The starting design was a 125-residue nanobody directed at an insect L-dopachrome isomerase. All structures and binding effects described here were predicted by computation, and none was measured. Residues are numbered sequentially along each chain, without an antibody numbering scheme.

Target sequence: MPHFRIETNLPRTKVPQDFVSKAIPVLAKALGKPEQYCVVSVVPDLLMSFGGSTEPCAIANLMSIGSLGVEQNKKHAKVLFELVEKELGVPSDRMYITFQDEPTGNVGFKGTTFHAIFG

Starting nanobody: DVQLVESGGGLVQPGGSLRLSCAASGRTSSINMYGWFRQAPGKEREFVVAIIKDFSIPDAVSLEGRFTISRDNAKNTVYLQINSLRPEDTAVYYCASIVRRRVPAITFPSEWDYWGQGTLVTVSS

A model of the two together, with the target as the first chain:
Amino acid sequence: MPHFRIETNLPRTKVPQDFVSKAIPVLAKALGKPEQYCVVSVVPDLLMSFGGSTEPCAIANLMSIGSLGVEQNKKHAKVLFELVEKELGVPSDRMYITFQDEPTGNVGFKGTTFHAIFG
Amino acid sequence: DVQLVESGGGLVQPGGSLRLSCAASGRTSSINMYGWFRQAPGKEREFVVAIIKDFSIPDAVSLEGRFTISRDNAKNTVYLQINSLRPEDTAVYYCASIVRRRVPAITFPSEWDYWGQGTLVTVSS
Repeated sequence: MPHFRIETNLPRTKVPQDFVSKAIPVLAKALGKPEQYCVVSVVPDLLMSFGGSTEPCAIANLMSIGSLGVEQNKKHAKVLFELVEKELGVPSDRMYITFQDEPTGNVGFKGTTFHAIFG
Repeated sequence: DVQLVESGGGLVQPGGSLRLSCAASGRTSSINMYGWFRQAPGKEREFVVAIIKDFSIPDAVSLEGRFTISRDNAKNTVYLQINSLRPEDTAVYYCASIVRRRVPAITFPSEWDYWGQGTLVTVSS
């Protein structure tokens, strides 16, 4: 159910081909969700400025059904900022991550919502 | 209170199969989800598969479909079918249950309310 989406001004050629597959186990472990329900995506080649500079920067969103909260998000941020800086080279002070906690009724899967499964 | 009792463990040859059972008793109507975990010697307890209603939630990447959960509501029993057994599947297998929760971090053992004592599966080389 989790989706980690990264938008960045990095050119596509600077995004490792294996980034999305490397990120899946990290995301699953952080959120306590099976890997098969995790999605990671990167949207490169964007016109983007952070603080008036066009040096490498990003904006990201982590959507999840649960496993999010004030204290949990601090732990997730530490892990995800480290992953992005190590693998994409975007410094932690040139990126924001937003956290989006969704109820089961707001996430569709297999032609229905997770509300049909979890209530 | 909920009590869970696992059975069906034993010694098997590589490539063999086992079916583990988990009999639930007590306040079983409060159970929202059942799951199986396993703990190999010297390792942490790891999530294998869960079931809620008729929906199965496997850790498919690591298990390649060799582990199948099912339930018999009339008997308050959950089964784990393990096929194509490998030596690395040697572990104590634990049944667990979650009573009414919103949406748990299901791969974290700390999110599970009731646990059985475990049943040992040994796959000899």

The nanobody sat across two neighbouring patches. Its CDR2 loop laid Ile52, Phe55 and Ile57 against a hydrophobic surface formed by target Tyr37, Phe109, Ile117 and Phe118, while Lys53 and Pro58 hydrogen-bonded to target Ala116 and Gln36, respectively. Met33 of CDR1 also touched target Phe118. CDR3 ran along the target loop from Gly32 to Pro34, attached largely through backbone hydrogen bonds.

## Mutant 1: Val103→Asp

Binder Val103, in CDR3, rested against target Ile65 and Phe118. Against the starting design, Val103→Asp was predicted to leave a poorer binder. The aspartate still reached Ile65 but lost Phe118. In this setting, it probably paid the cost of shedding water from its charge without finding a polar partner.

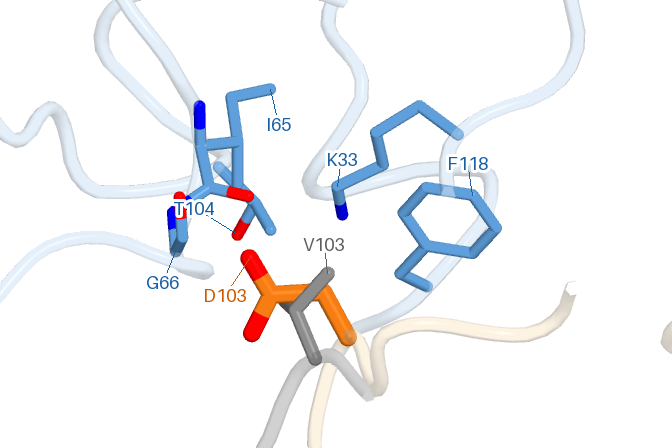
Val103→Asp near target Ile65 and Phe118, with the old side chain gray, the new one orange and target residues blue. In every panel, a dashed line is a polar contact in that particular model; the description keeps to bonds found in a majority of the models.

## Mutant 2: Ile106→Asn

Binder Ile106, in CDR3, hydrogen-bonded backbone to backbone with target Gly32 and leaned on Pro34. The Ile106→Asn substitution reduced the computed affinity for the target. The hydrogen bond survived but the proline contact did not, suggesting that a polar amide was a poor replacement for hydrocarbon against that ring.

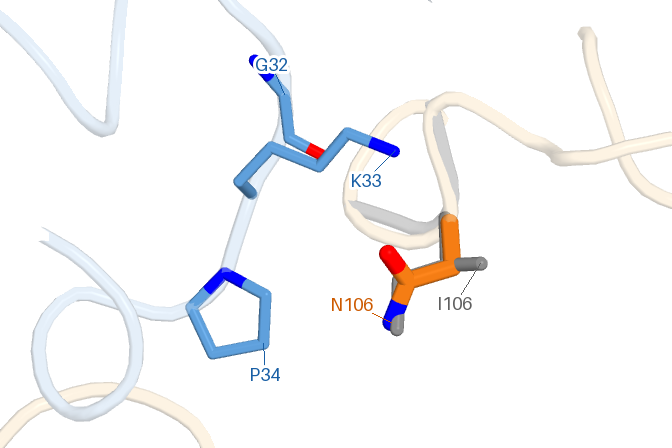
Ile106→Asn beside target Gly32, Lys33 and Pro34.

## Mutant 3: Ile52→Asp

Binder Ile52, in CDR2, nestled against target Ile117 and Phe118. Carrying Ile52→Asp, the nanobody was severely impaired in predicted binding. No reliable complex emerged, so new contacts could not be read. A carboxylate was presumably hard to accommodate against these nonpolar side chains.

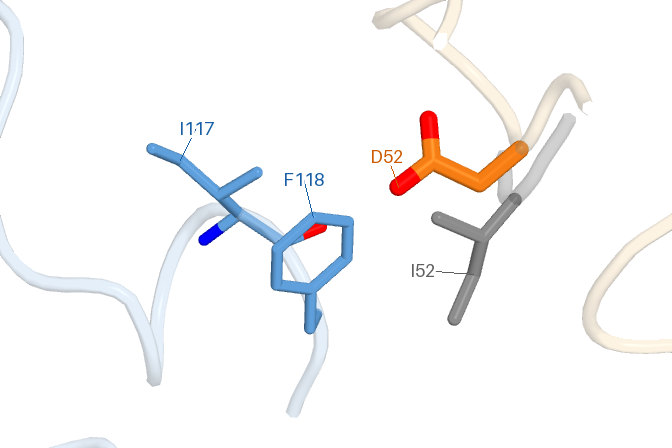
Ile52→Asp with target Ile117 and Phe118.

## Mutant 4: Pro104→Ile/Thr107→Ala/Phe108→Leu

In CDR3, the backbone of Pro104 hydrogen-bonded to target Lys33. Thr107 bonded to target Gly32 through both backbone and side chain and lay along Lys33 and Pro34, while Phe108 covered Gly32. Together, the changes made the nanobody bind far worse in the model, and its placement became uncertain. Losing the threonine hydroxyl may have mattered, but the three effects could not be separated.

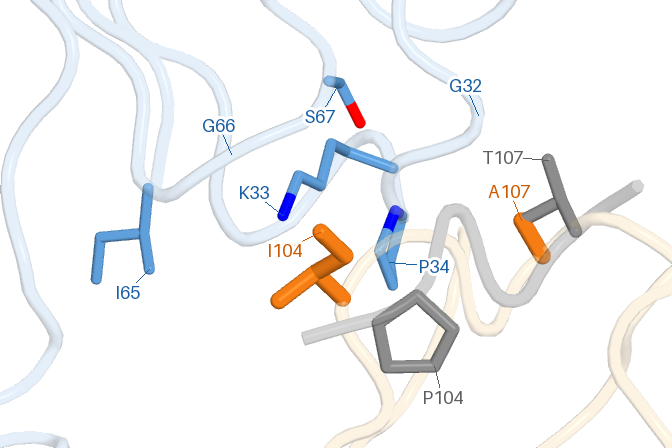
Pro104→Ile and Thr107→Ala near target Gly32, Lys33 and Pro34.

## Mutant 5: Ser56→Arg

Binder Ser56, in CDR2, only grazed target Tyr37. Ser56→Arg was predicted to leave binding essentially unchanged, and it was not kept. The arginine likewise just brushed Tyr37, probably remaining mostly in solvent. Nearby, the backbone of binder Asp59 gained a hydrogen bond to target Gln36, while binder Ile57 lost touch with target Phe118.

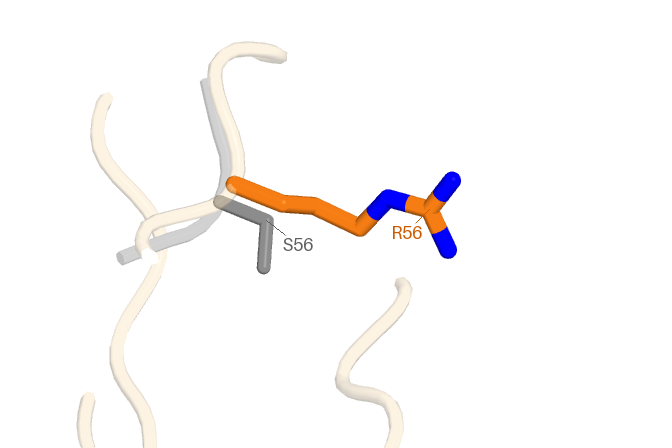
Ser56→Arg, with no target residue close enough to be drawn.

## Mutant 6: Asn32→Tyr

Binder Asn32, in CDR1, had no consistent contact with the target. The Asn32→Tyr substitution enhanced predicted affinity, and this mutant became the best design so far. The tyrosine lay against target Phe118 and hydrogen-bonded to its backbone. A longer, hydroxyl-tipped aromatic apparently bridged a gap that asparagine could not, outweighing a lost contact between binder Ala105 and target Gly32.

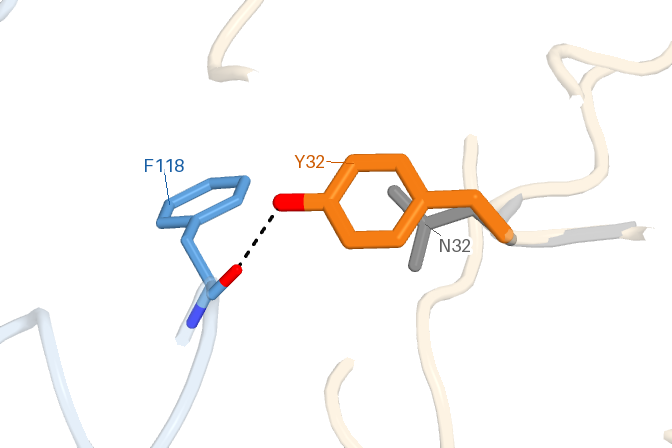
Asn32→Tyr beside target Phe118.

## Mutant 7: Ser56→Gln/Ile57→Thr/Thr107→Ser

Binder Ser56 skimmed target Tyr37, Ile57 lay against target Tyr37 and Phe118, and Thr107 gripped the Gly32 loop. Carrying these changes, the nanobody was greatly impaired in computed binding relative to the best design so far. It had no dependable binding position. Nonpolar surface had been trimmed at both patches, a plausible cause, though no single change could be blamed.

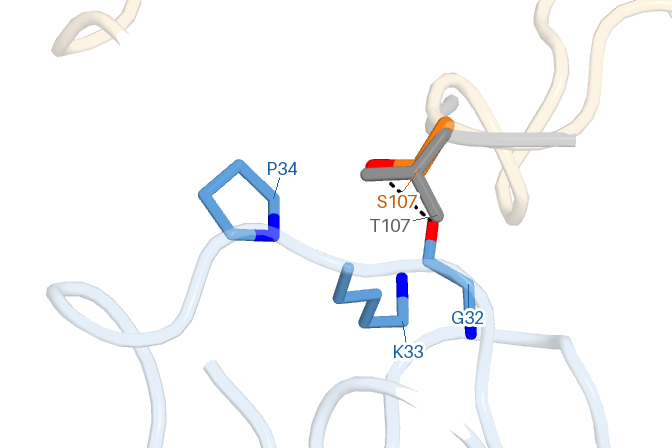
Thr107→Ser against target Gly32, Lys33 and Pro34.

## Mutant 8: Phe55→Pro/Ala105→Val/Phe108→Ala

Binder Phe55 spanned target Tyr37, Phe109 and Ile117. Ala105 lightly touched target Leu31, Gly32 and Ser67, and Phe108 covered Gly32. The combination was predicted to make the nanobody bind far worse, and the complex could not be modelled with confidence. Removing two aromatic rings may have stripped away too much contact surface, and proline may also have distorted CDR2.

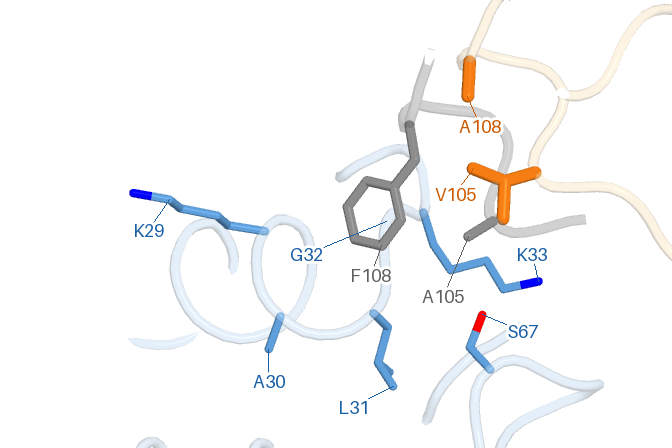
Ala105→Val and Phe108→Ala near target Leu31, Gly32 and Ser67.

## Mutant 9: Tyr32→Trp

Binder Tyr32 touched target Phe118 and hydrogen-bonded to its backbone. Against the best design so far, Tyr32→Trp was expected to leave a poorer binder. Tryptophan kept the side-chain contact but not the hydrogen bond. Binder Met33 also lost target Phe118, and binder Ile52 lost target Ile117, suggesting that the larger ring crowded its neighbours.

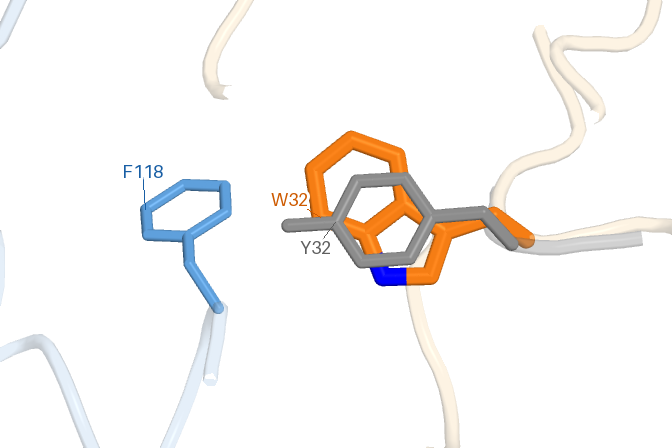
Tyr32→Trp beside target Phe118.

## Mutant 10: Val103→Asp with Tyr32

Binder Val103 still rested on target Ile65 and Phe118. In the design containing Tyr32, the Val103→Asp substitution sharply reduced predicted affinity. Aspartate again touched only Ile65, so its charge apparently remained unsatisfied. Binder Ala105 regained target Gly32, but binder Met33 lost target Phe118.

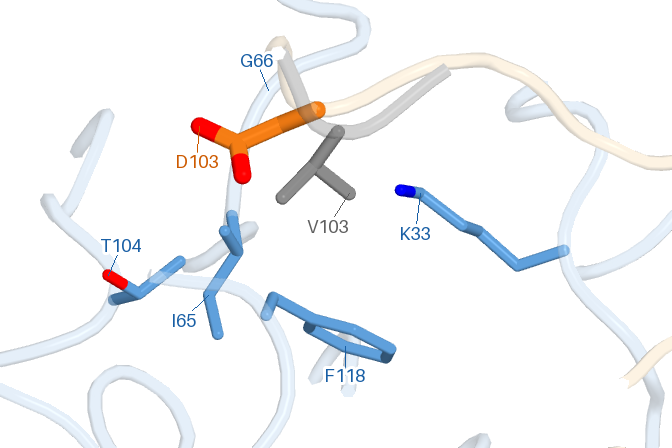
Val103→Asp near target Lys33, Ile65 and Phe118.

## Mutant 11: Phe55→Leu/Ala105→Gly/Thr107→Ser

Binder Phe55 bridged target Tyr37, Phe109 and Ile117, Ala105 sat loosely near target Gly32, and Thr107 held that same loop. With all three side chains reduced, the nanobody was heavily impaired in modelled binding. No trustworthy arrangement was found. Lost contact area and a more flexible CDR3 were both possible causes.

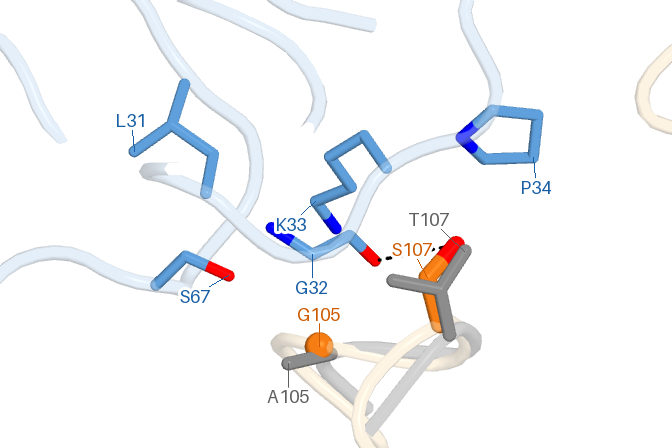
Ala105→Gly and Thr107→Ser along the target stretch from Leu31 to Pro34.

## Mutant 12: Ile52→Val/Val103→Asp/Pro104→Leu

Binder Ile52 touched target Ile117 and Phe118, Val103 touched target Ile65 and Phe118, and the Pro104 backbone bonded to target Lys33. These changes were predicted to make the nanobody bind better, and all three were carried forward.

Asp103 now hydrogen-bonded to target Gln72 and the backbone of Ser67, and through its own backbone to Lys33. Leu104 kept its bond to Lys33 and reached Phe118, which Val52 also touched, though without Ile117. Binder Arg101 gained hydrogen bonds to the backbone of target Phe118 and Gly119, and binder Phe108 reached target Leu31, while binder Phe55 lost target Phe109.

Aspartate alone had twice been unfavorable in the predictions, so its partners evidently mattered. Replacing proline may have let CDR3 rearrange, with leucine taking over the hydrophobic contact while aspartate turned toward polar groups.

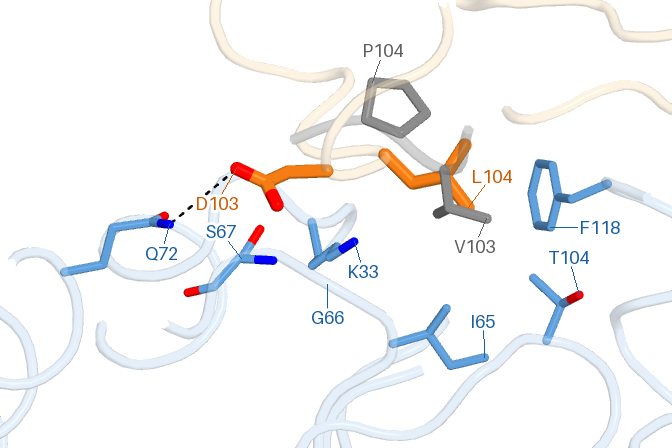
Val103→Asp and Pro104→Leu near target Lys33, Ser67, Gln72 and Phe118, with the old binder laid onto the new pose.

## Mutant 13: Pro58→Tyr/Ile98→Thr/Arg101→Ser

Binder Pro58 lay against target Gln36 and bonded to it through its backbone. Ile98 made no regular target contact, and Arg101 bonded to the backbone of target Phe118 and Gly119. Against the best design so far, the changes were predicted to leave a much poorer binder. Tyr58 kept only the backbone bond, neither Thr98 nor Ser101 engaged the target, and binder Met33 lost target Phe118. Serine was probably too short to replace arginine, although the other changes may have contributed.

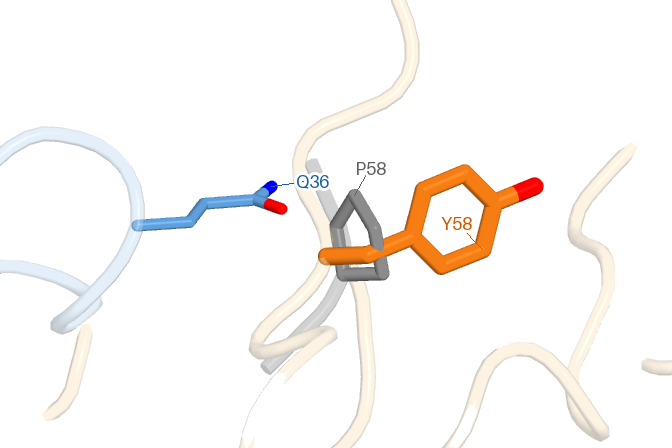
Pro58→Tyr beside target Gln36.

## Mutant 14: Asp103→Ile

Binder Asp103 hydrogen-bonded to target Lys33, Ser67 and Gln72. The Asp103→Ile substitution greatly reduced computed affinity. Isoleucine settled against target Ile65 and Phe118, as the original valine had, and the hydrogen bonds vanished. Binder Arg101 and Leu104 lost target Phe118, and binder Phe108 lost target Leu31. In this background, aspartate appeared to hold the rearranged loop in place.

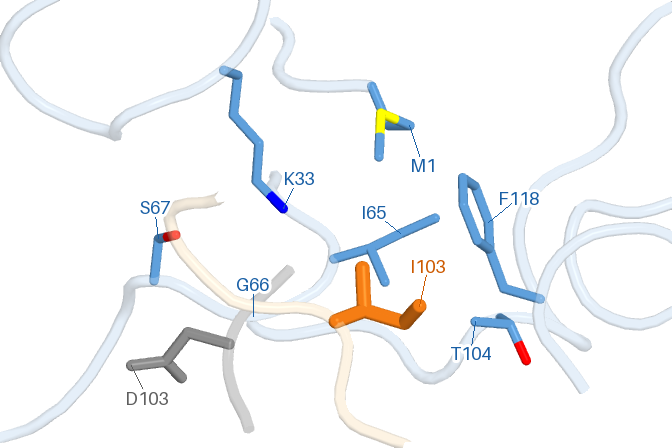
Asp103→Ile among target Lys33, Ile65, Ser67 and Phe118.

## Mutant 15: Val52→Glu

Binder Val52 rested on target Phe118. Carrying Val52→Glu, the nanobody was strongly impaired in predicted binding. Glutamate still touched Phe118, so lost contact did not explain the result. As with aspartate at this position, the likely cost was placing a negative charge against a hydrophobic surface.

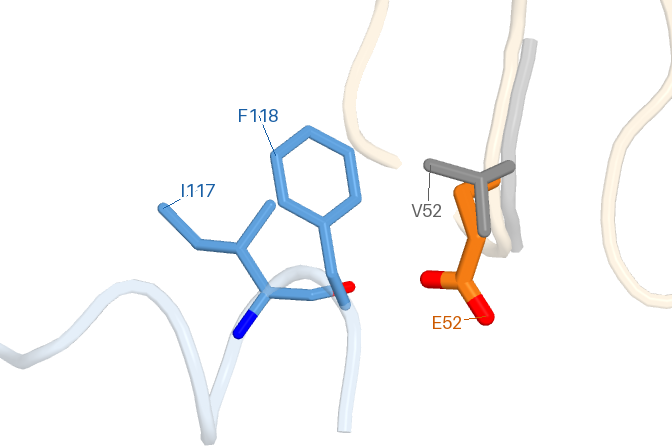
Val52→Glu with target Ile117 and Phe118.

## Mutant 16: Pro58→Gly/Asp103→Gln/Leu104→Pro

Binder Pro58 met target Gln36, Asp103 bonded to target Lys33, Ser67 and Gln72, and Leu104 engaged target Lys33 and Phe118. In the model, these changes made the nanobody bind worse. Gly58 and Pro104 kept only their backbone bonds, and Gln103 lay against target Ile65 and Thr104 without hydrogen-bonding. Binder Phe55 recovered target Phe109, but binder Phe108 lost target Leu31. CDR3 seemed to have slipped back toward its earlier arrangement.

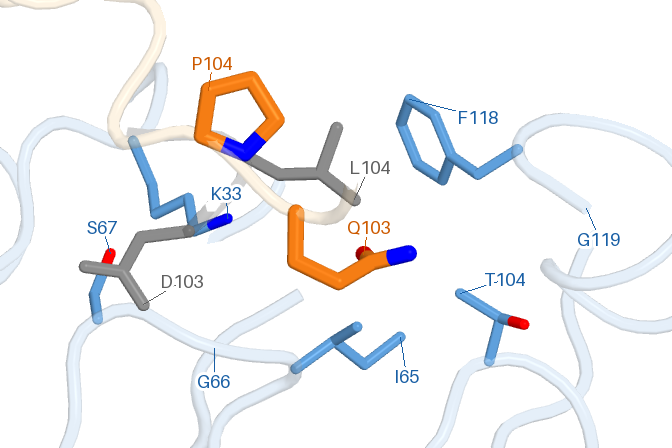
Asp103→Gln and Leu104→Pro near target Lys33, Ile65, Thr104 and Phe118.

## Mutant 17: Ile57→Met

Binder Ile57 by now touched only target Phe118. Against the best design so far, Ile57→Met was predicted to leave a better binder, and it was kept. Methionine reached both target Tyr37 and Phe118, and binder Phe55 regained target Phe109. The longer, flexible side chain probably fitted between the aromatic rings more easily than branched isoleucine.

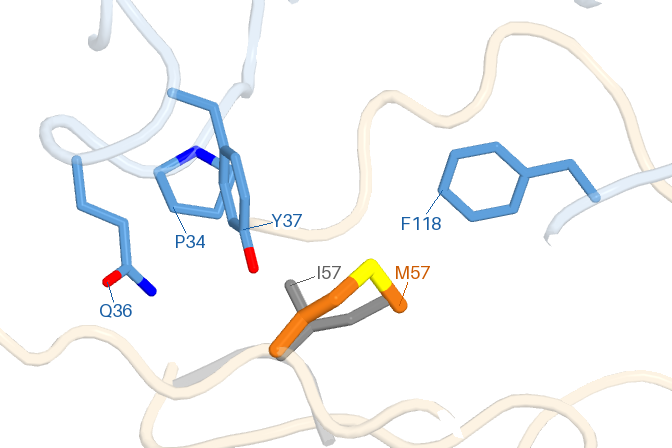
Ile57→Met among target Pro34, Gln36, Tyr37 and Phe118.

## The final design

The best design overall was mutant 17, carrying Asn32→Tyr/Ile52→Val/Ile57→Met/Val103→Asp/Pro104→Leu. It was predicted to bind far better than the starting nanobody, with a confidently modelled interface.

Final nanobody: DVQLVESGGGLVQPGGSLRLSCAASGRTSSIYMYGWFRQAPGKEREFVVAIVKDFSMPDAVSLEGRFTISRDNAKNTVYLQINSLRPEDTAVYYCASIVRRRDLAITFPSEWDYWGQGTLVTVSS

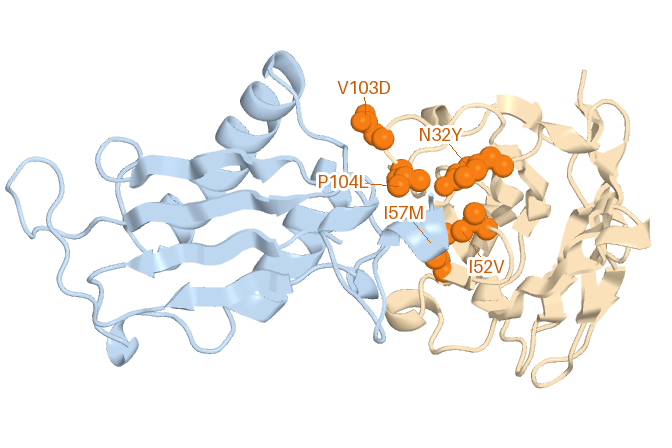
The final complex, with the target pale blue, the binder pale orange and side chains that differ from the start shown as orange spheres.

## What the target wants from a binder

The predictions favored surrounding target Phe118 with nonpolar side chains, here binder Met33, Val52, Met57 and Leu104, while Tyr32 and Arg101 hydrogen-bonded to the adjoining target backbone. Tyrosine suited binder position 32 better than asparagine or tryptophan, and flexible methionine suited position 57. Binder Phe55 extended the hydrophobic contact across target Tyr37, Phe109 and Ile117.

At the target's Gly32 loop, the predictions favored backbone pairing through binder positions 106 and 107, with a hydrophobic side chain at 106 against target Pro34. Binder Thr107, Phe108 and Phe55 seemed worth retaining, although they were only ever changed in combinations. Aspartate was favored at binder position 103 only alongside Val52 and Leu104, where it could reach the backbone of target Ser67.

The predictions disfavored acidic residues at binder position 52, a polar amide at 106, shrinking several contact residues at once, and placing a charge at the interface without a polar partner.